Engineer: The target is a DUF2314 domain-containing protein from Bacillales, or possibly one domain of it: MYKLMNAVVQNKLHPNTFEIPTKSDIAKIKIDTYVKLCFEEVGKQSERMWVLVTFADGENFNGVLHNQPVGLRSVKHGDVVKFKHYNILSAPY

The starting binder is a nanobody, numbered sequentially along its chain: QVQLQESGGGLVQAGGSLRLSCAASGSISSLRFMTWYRQAPGKQREWVATMFPSSETSYASSVEGRFTLSRDNAKNTVYLQMNSLKPEDTAVYYCNLYRRGKQYWGQGTQVTVSS

Co-folded model of the target and the binder:
């Protein structure tokens, strides 16, 4: 079973070195936007991977994983991923 | 708006190599999420590889270590170098560009690997 990193928490812990999207950046996220999330499994290295957004209301999101994990086993390319605004590491457009 | 042209397909013996090209034309300044898919007769279309905006790449496990993505930004072209080809790699290969909420598809190029 995988979990998603809370990027807001990581930013608070490492404010000078861990950047997150601004509120304005988050507000621009809609269907067909790519976002980067960090996937974690117990006992494995985390993987930062791209998700193609299929639902967005500014707070709650659904998407499809667009990377093939290297080491993670509980998630694969094409899986549906549910996430929150605070899980988003990057949204380059 | 954006047109994609695949090329480089053909017939090759098992163990051989081919390089596929996907050239983008129209109003594109740089490549963004560029993906190769393939479809064999009677099968669902299968993801092969994606090049992400940061030049990060990801590959299906069936092709990892044999296929390599690269790009030439001056030519708006992404390449798929296919080495150690197997009969199960036989398919029509499609490139897909994902940009600003739209997907663009090429017409496909046939790759046939004989044993």
């Amino acid at each position: 079973m995988y979990k998603l990193m809370n990027a807001v928490v990581q930013n608070k812990l490492h404010p000078n070195t861990f950047e997150i999207p601004t509120k304005s950046d988050i507000a621009k996220i809609k269907i067909d936007t790519y976002v980067k999330l960090c996937f974690e499994e117990v006992g494995k290295q985390s993987e930062r991977m791209w998700v193609l957004v299929t639902f967005a209301d500014g707070e709650n999101f659904n998407g499809v994983l667009h990377n093939q994990p290297v080491g993670l086993r509980s998630v694969k390319h094409g899986d549906v991923v549910k996430f929150k605004h605070y899980n988003i590491l990057s949204a380059p457009y | 708006q954006v047109q994609l042209q695949e090329s480089g397909g053909g017939l090759v013996q098992a163990g051989g190599s081919l390089r596929l090209s996907c050239a983008a034309s129209g109003s594109i300044s740089s490549l963004r999420f560029m993906t190769w898919y393939r479809q064999a007769p009677g099968k669902q279309r299968e993801w092969v590889a994606t090049m992400f905006p940061s030049s990060e790449t990801s590959y299906a496990s069936s092709v990892e270590g044999r296929f390599t993505l690269s790009r030439d930004n001056a030519k708006n072209t992404v390449y798929l170098q296919m080495n150690s080809l197997k009969p199960e790699d036989t398919a029509v290969y499609y490139c897909n560009l994902y940009r600003r909420g739209k997907q663009y598809w090429g017409q496909g190029t046939q790759v046939t690997v004989s044993s």

How does it sit?

Analyst: The prediction finds no reliable placement for it. All structures here, and all judgments of whether binding rises, falls or holds, are computed rather than measured.

Engineer: Does F52Y, in the binder's CDR2, reduce its hold on the target?

Analyst: Yes, the predicted hold is weaker. The swap adds a hydroxyl to the ring, but neither version has a dependable pose, so contacts can't explain it.

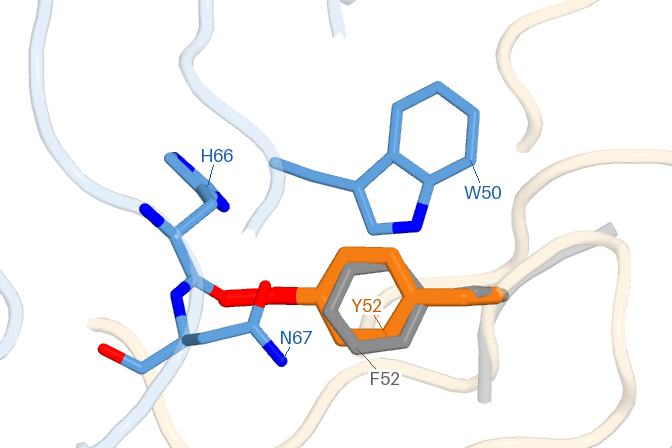
F52Y near target W50, H66 and N67, with the old side chain gray, the new one orange and target residues blue. Each close-up shows one of several predicted models, with close polar atoms joined by dashes; the text follows the consensus of the predictions, so the two can differ.

Engineer: What does F52P do to affinity?

Analyst: It lowers predicted affinity. Proline removes the aromatic ring and constrains the backbone, though the placement stays too uncertain to say which matters.

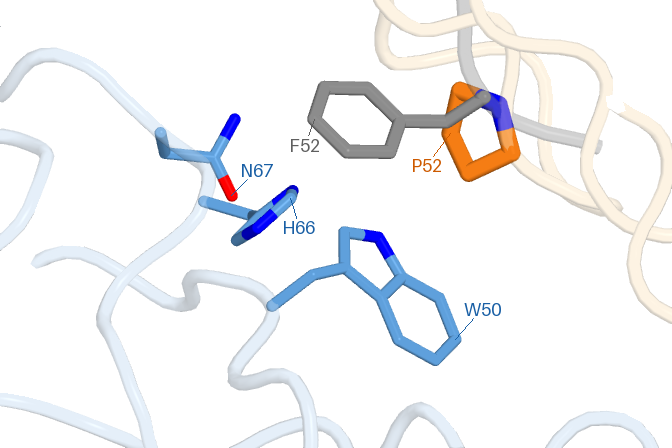
F52P near target W50, H66 and N67.

Engineer: Does F52V push affinity up or down?

Analyst: Down, in the prediction. Valine is hydrophobic but smaller, and the pose is still unresolved. The starting sequence remains the working design.

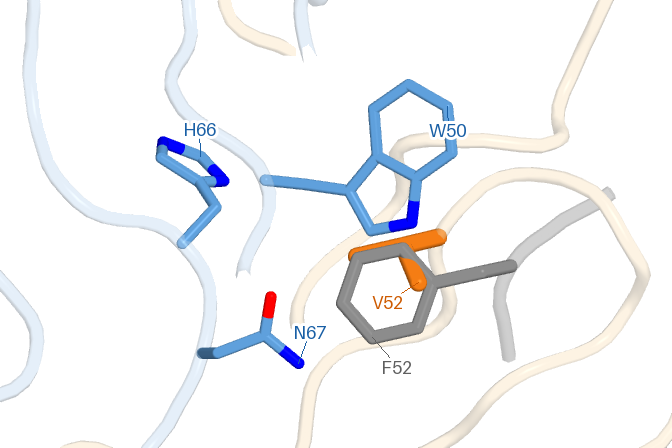
F52V near target W50, H66 and N67.

Engineer: Does Y98L, in CDR3, weaken the hold?

Analyst: No, the predicted hold becomes far firmer. A defined pose emerges, with binder L98 resting against target D32, Y34 and L52. Leucine's compact, nonpolar side chain plausibly fits this strand surface better than tyrosine's long ring. This becomes the working design.

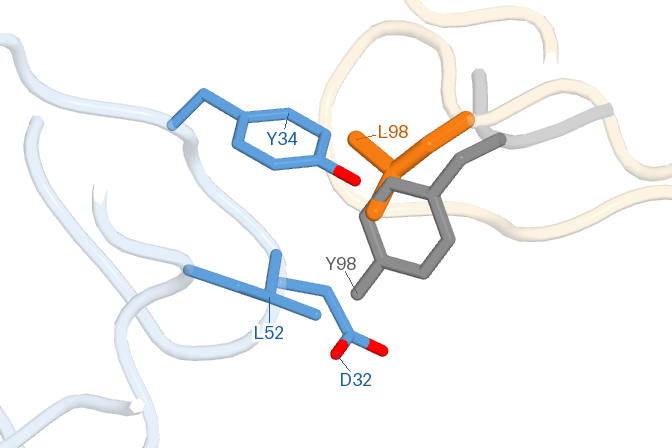
Y98L with target D32, Y34 and L52.

Engineer: What do S58Q in CDR2 and R100S in CDR3 do together?

Analyst: They lower predicted affinity sharply. Binder S58 was touching target N67 and hydrogen-bonding to the Q68 backbone, while binder R100 lay against target Y93. With one side chain lengthened and the other shortened, the pose becomes uncertain. Neither swap can be blamed individually.

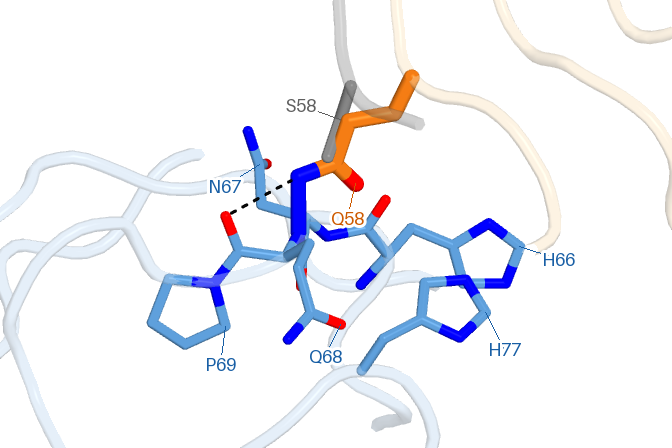
S58Q with target H66, N67, Q68, P69 and H77.

Engineer: Does S58N alone move affinity up or down?

Analyst: Far down, as modelled. Asparagine keeps serine's contact with target N67 and its bond to the Q68 backbone, and also packs against Q68. Elsewhere, binder L98 loses target L52. The larger side chain may shift the binder, but the local contacts don't explain so large a drop.

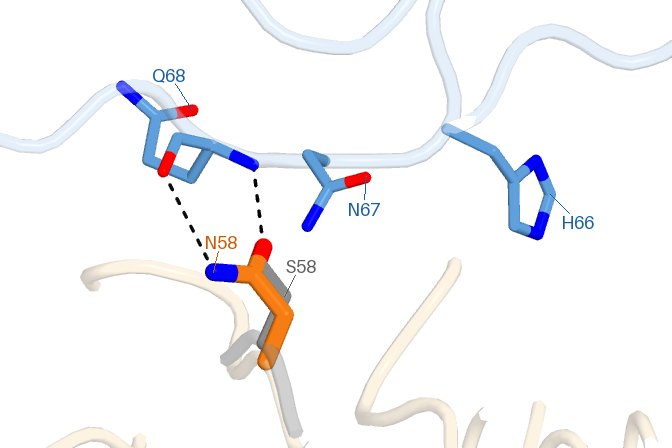
S58N with target H66, N67 and Q68.

Engineer: Do L98Y and Q103H, both in CDR3, reduce the hold?

Analyst: Yes, the predicted hold is much weaker. The restored tyrosine meets target T33 and Y34, giving up leucine's contacts with D32 and L52. Binder Q103 only grazed target D32, whereas histidine packs against it and bonds to its backbone. Binder framework residue W47 also loses target Q68. I suspect the tyrosine, though this pair alone can't establish that.

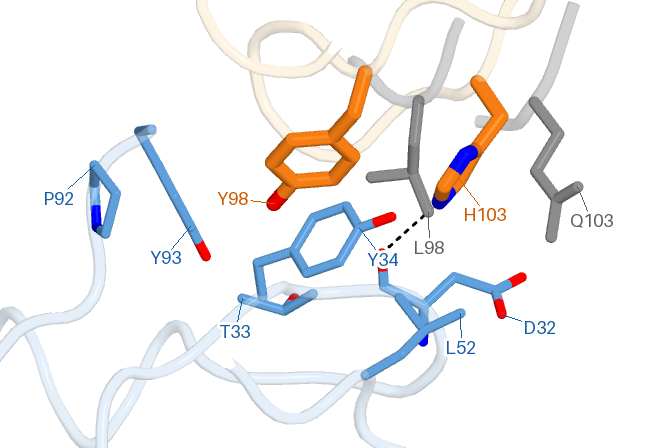
L98Y and Q103H with target D32, T33, Y34, L52, P92 and Y93.

Engineer: What does L31N, in CDR1, do to affinity?

Analyst: It greatly lowers predicted affinity. The leucine had no lasting target contact, and asparagine only brushes target Y93. However, binder R32 loses its hydrogen bond to the Y93 backbone, and binder P53 comes off target W50. The leucine may help shape the loop that positions its neighbours.

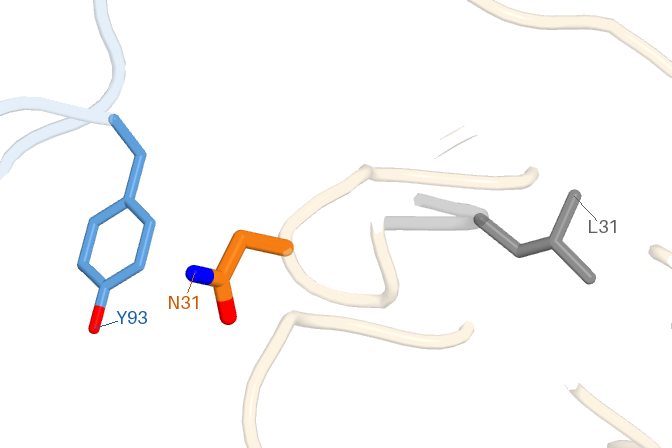
L31N near target Y93, with the old binder laid onto the new pose.

Engineer: Does Q103H by itself send affinity up or down?

Analyst: Neither, the prediction suggests. Both side chains just skim target D32. Binder L98 loses target L52 at no evident cost, so that contact alone isn't decisive. This trial also points to L98Y as the problem in the earlier pair. The working design keeps Q103.

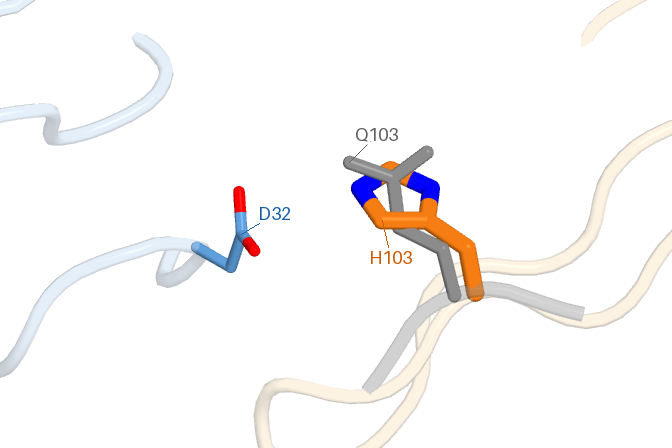
Q103H with target D32.

Engineer: Does F33W, in CDR1, loosen the hold?

Analyst: Yes, the predicted hold drops steeply. Binder F33 nestled against target Y34, W50 and P92, a ring-rich patch well suited to phenylalanine. With tryptophan there is no trustworthy pose, perhaps because its double ring is too large.

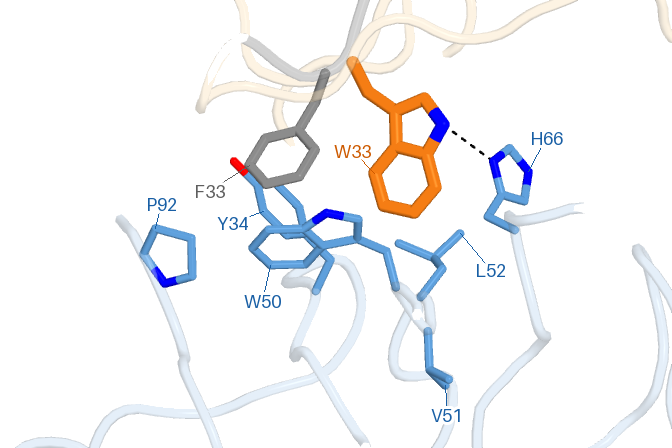
F33W with target Y34, W50, L52, H66 and P92.

Engineer: What does combining F33D with F52Y do?

Analyst: It lowers predicted affinity a great deal. Binder F33 covered that patch and F52 lay against target W50, H66 and N67, but now the placement is uncertain. A charged aspartate seems a poor match for those rings, although the two swaps aren't separated here.

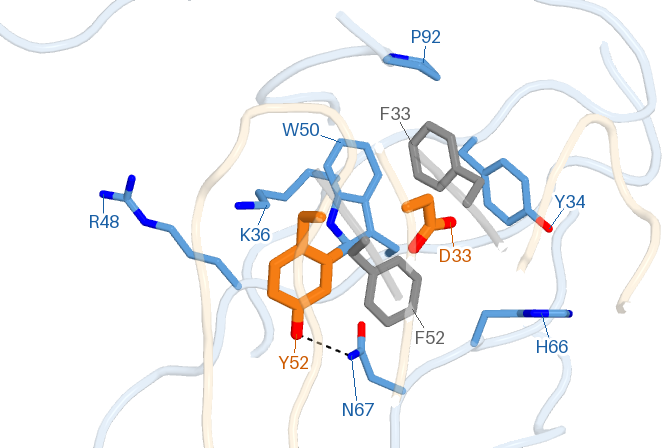
F33D and F52Y with target Y34, W50, H66, N67 and P92.

Engineer: Does F33V take affinity up or down?

Analyst: Far down, by prediction. Phenylalanine's packing against target Y34, W50 and P92 gives way to an unresolved pose. Valine is nonpolar, but probably too short to span the patch.

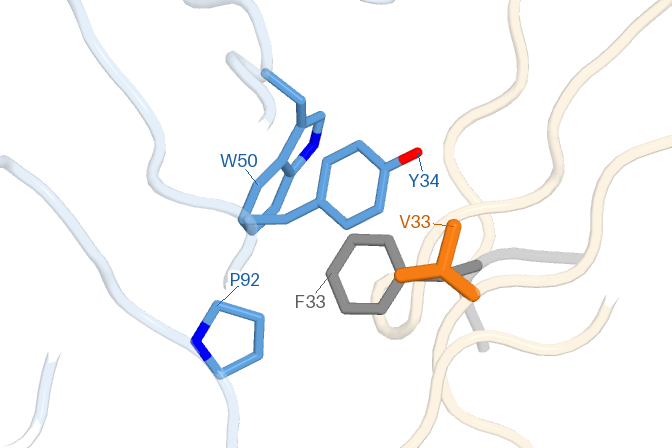
F33V with target Y34, W50 and P92.

Engineer: Do P53L and S58T, both in CDR2, reduce the hold?

Analyst: Yes, the modelled hold is reduced. Binder L53 keeps proline's contact with target W50 and reaches P92 too, while T58 keeps serine's contacts with target N67 and Q68. Binder F52 gains target Y34, and binder L98 loses target L52. Losing proline's rigidity or crowding position 58 could be responsible, but the contacts don't decide it.

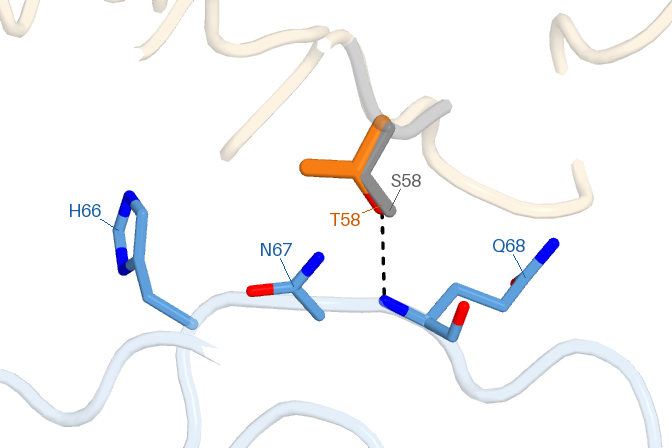
S58T with target H66, N67 and Q68.

Engineer: What does F52Y alone do, now that the working design carries L98?

Analyst: It lowers predicted affinity sharply. Phenylalanine packed against target W50, H66 and N67. Tyrosine keeps W50 and N67, adds Y34, and hydrogen-bonds to H66 and its backbone. That looks favorable, so contacts don't explain the loss. Burying a hydroxyl may cost more than the bonds repay.

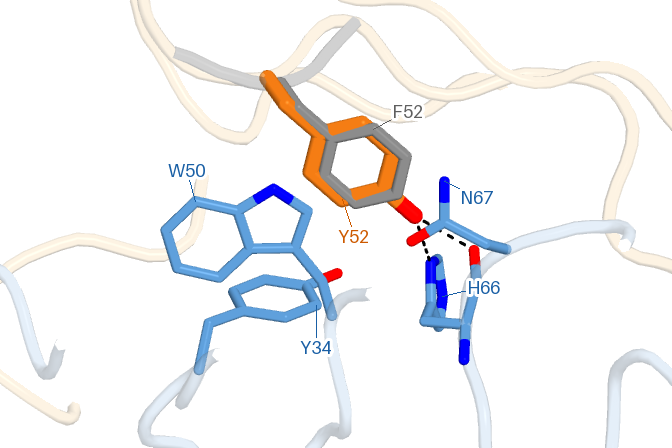
F52Y with target Y34, W50, H66 and N67.

Engineer: Does Y59D, in CDR2, push affinity up or down?

Analyst: Neither, as predicted affinity holds steady. Both residues bond to target Q68 through their own backbone, which likely explains why such different side chains are tolerated. The working design keeps Y59.

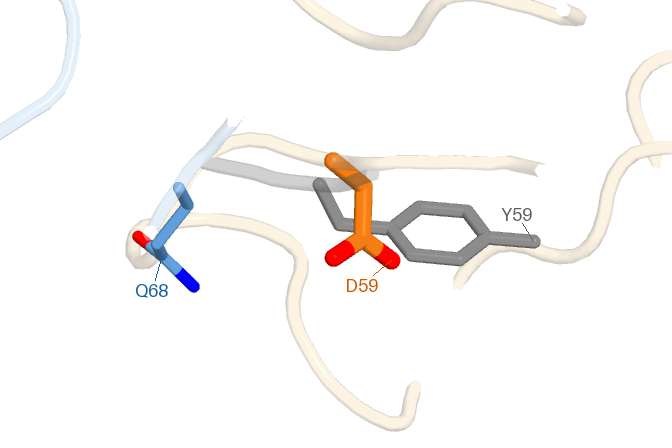
Y59D with target Q68.

Engineer: Do F33I in CDR1 and Q103E in CDR3 weaken the hold?

Analyst: Yes, the predicted hold is far weaker. Binder F33 lay on target Y34, W50 and P92, and binder Q103 grazed target D32. Now no pose is dependable. Isoleucine lacks the flat ring, and glutamate could repel D32. The other swaps at 33 make isoleucine suspect, but it isn't isolated.

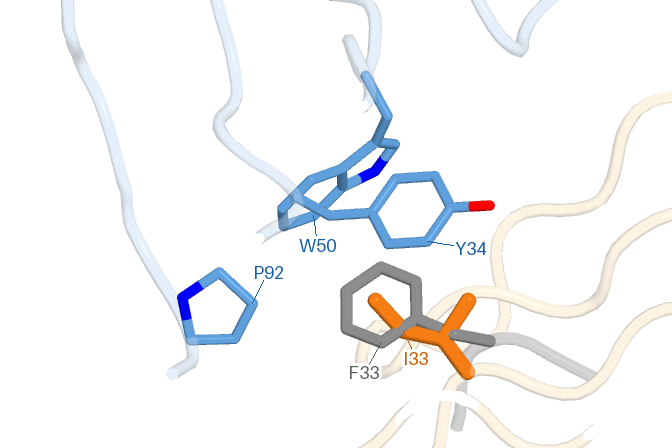
F33I with target Y34, W50 and P92.

Engineer: What do S30N and R32F, both in CDR1, do to affinity?

Analyst: They raise predicted affinity. Position 30 has no persistent target contact before or after, and binder F32 gives up arginine's bond to the target Y93 backbone without a steady replacement. The gains lie elsewhere. Binder F33 trades target P92 for Y93, while binder R100 and G101 form backbone-to-backbone hydrogen bonds with target Y93 and D32, respectively. The pair may let the loops settle differently, though neither swap earns the credit alone. Both join the working design.

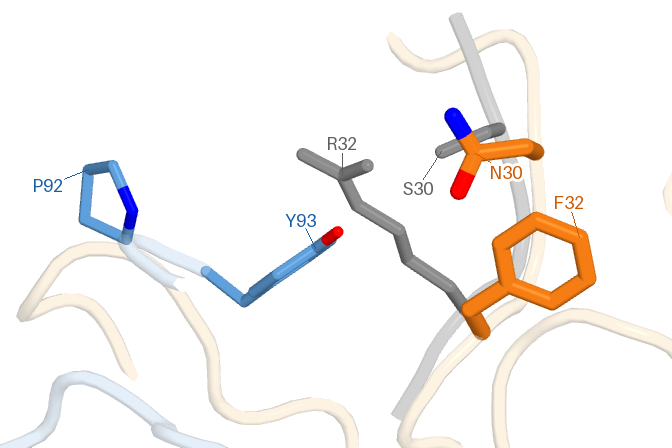
S30N and R32F near target P92 and Y93.

Engineer: Which design is best overall?

Analyst: The one carrying Y98L, S30N and R32F, which has a confident modelled interface and is predicted to bind far better than the start: QVQLQESGGGLVQAGGSLRLSCAASGSISNLFFMTWYRQAPGKQREWVATMFPSSETSYASSVEGRFTLSRDNAKNTVYLQMNSLKPEDTAVYYCNLLRRGKQYWGQGTQVTVSS

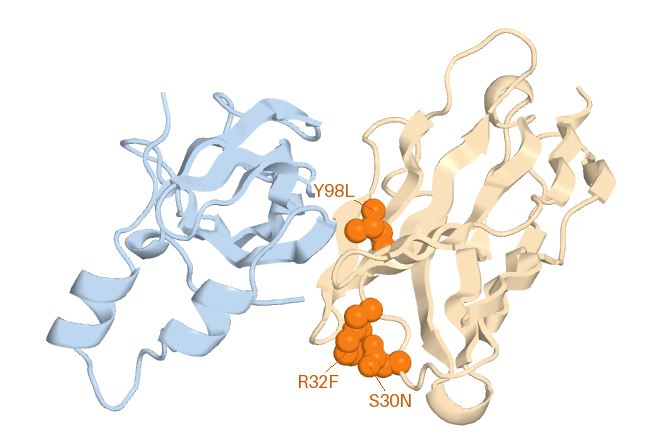
The final complex, with the target pale blue, the binder pale orange and side chains that differ from the start as orange spheres.

Engineer: What does this target want from a binder?

Analyst: The predictions favor closely fitted nonpolar side chains at the centre. That means phenylalanine at binder 33 against target Y34, W50 and Y93, phenylalanine at 52 against target W50, H66 and N67, and leucine at 98 against target D32 and L52. They also favor a small serine at binder 58, bonding to the target Q68 backbone, and leucine at 31, probably for loop support.

Around that centre, binder T35 and T50 hydrogen-bond to target H66, binder P53 rests on target W50, and binder E56 forms a salt bridge with target K36. Target Q68 engages binder W47, Y59, S61 and E64, while the CDR3 backbone grips target D32 and Y93. Apart from Y59, these roles rest on the modelled structure, without single swaps to test them.

Binder 59 and 103 each tolerate the one swap tried alone. The predictions disfavor resizing F33, putting tyrosine at 52 or 98, enlarging S58, and making L31 polar. Extra hydrogen bonds don't by themselves improve predicted binding, and swaps outside the contact surface can still change it.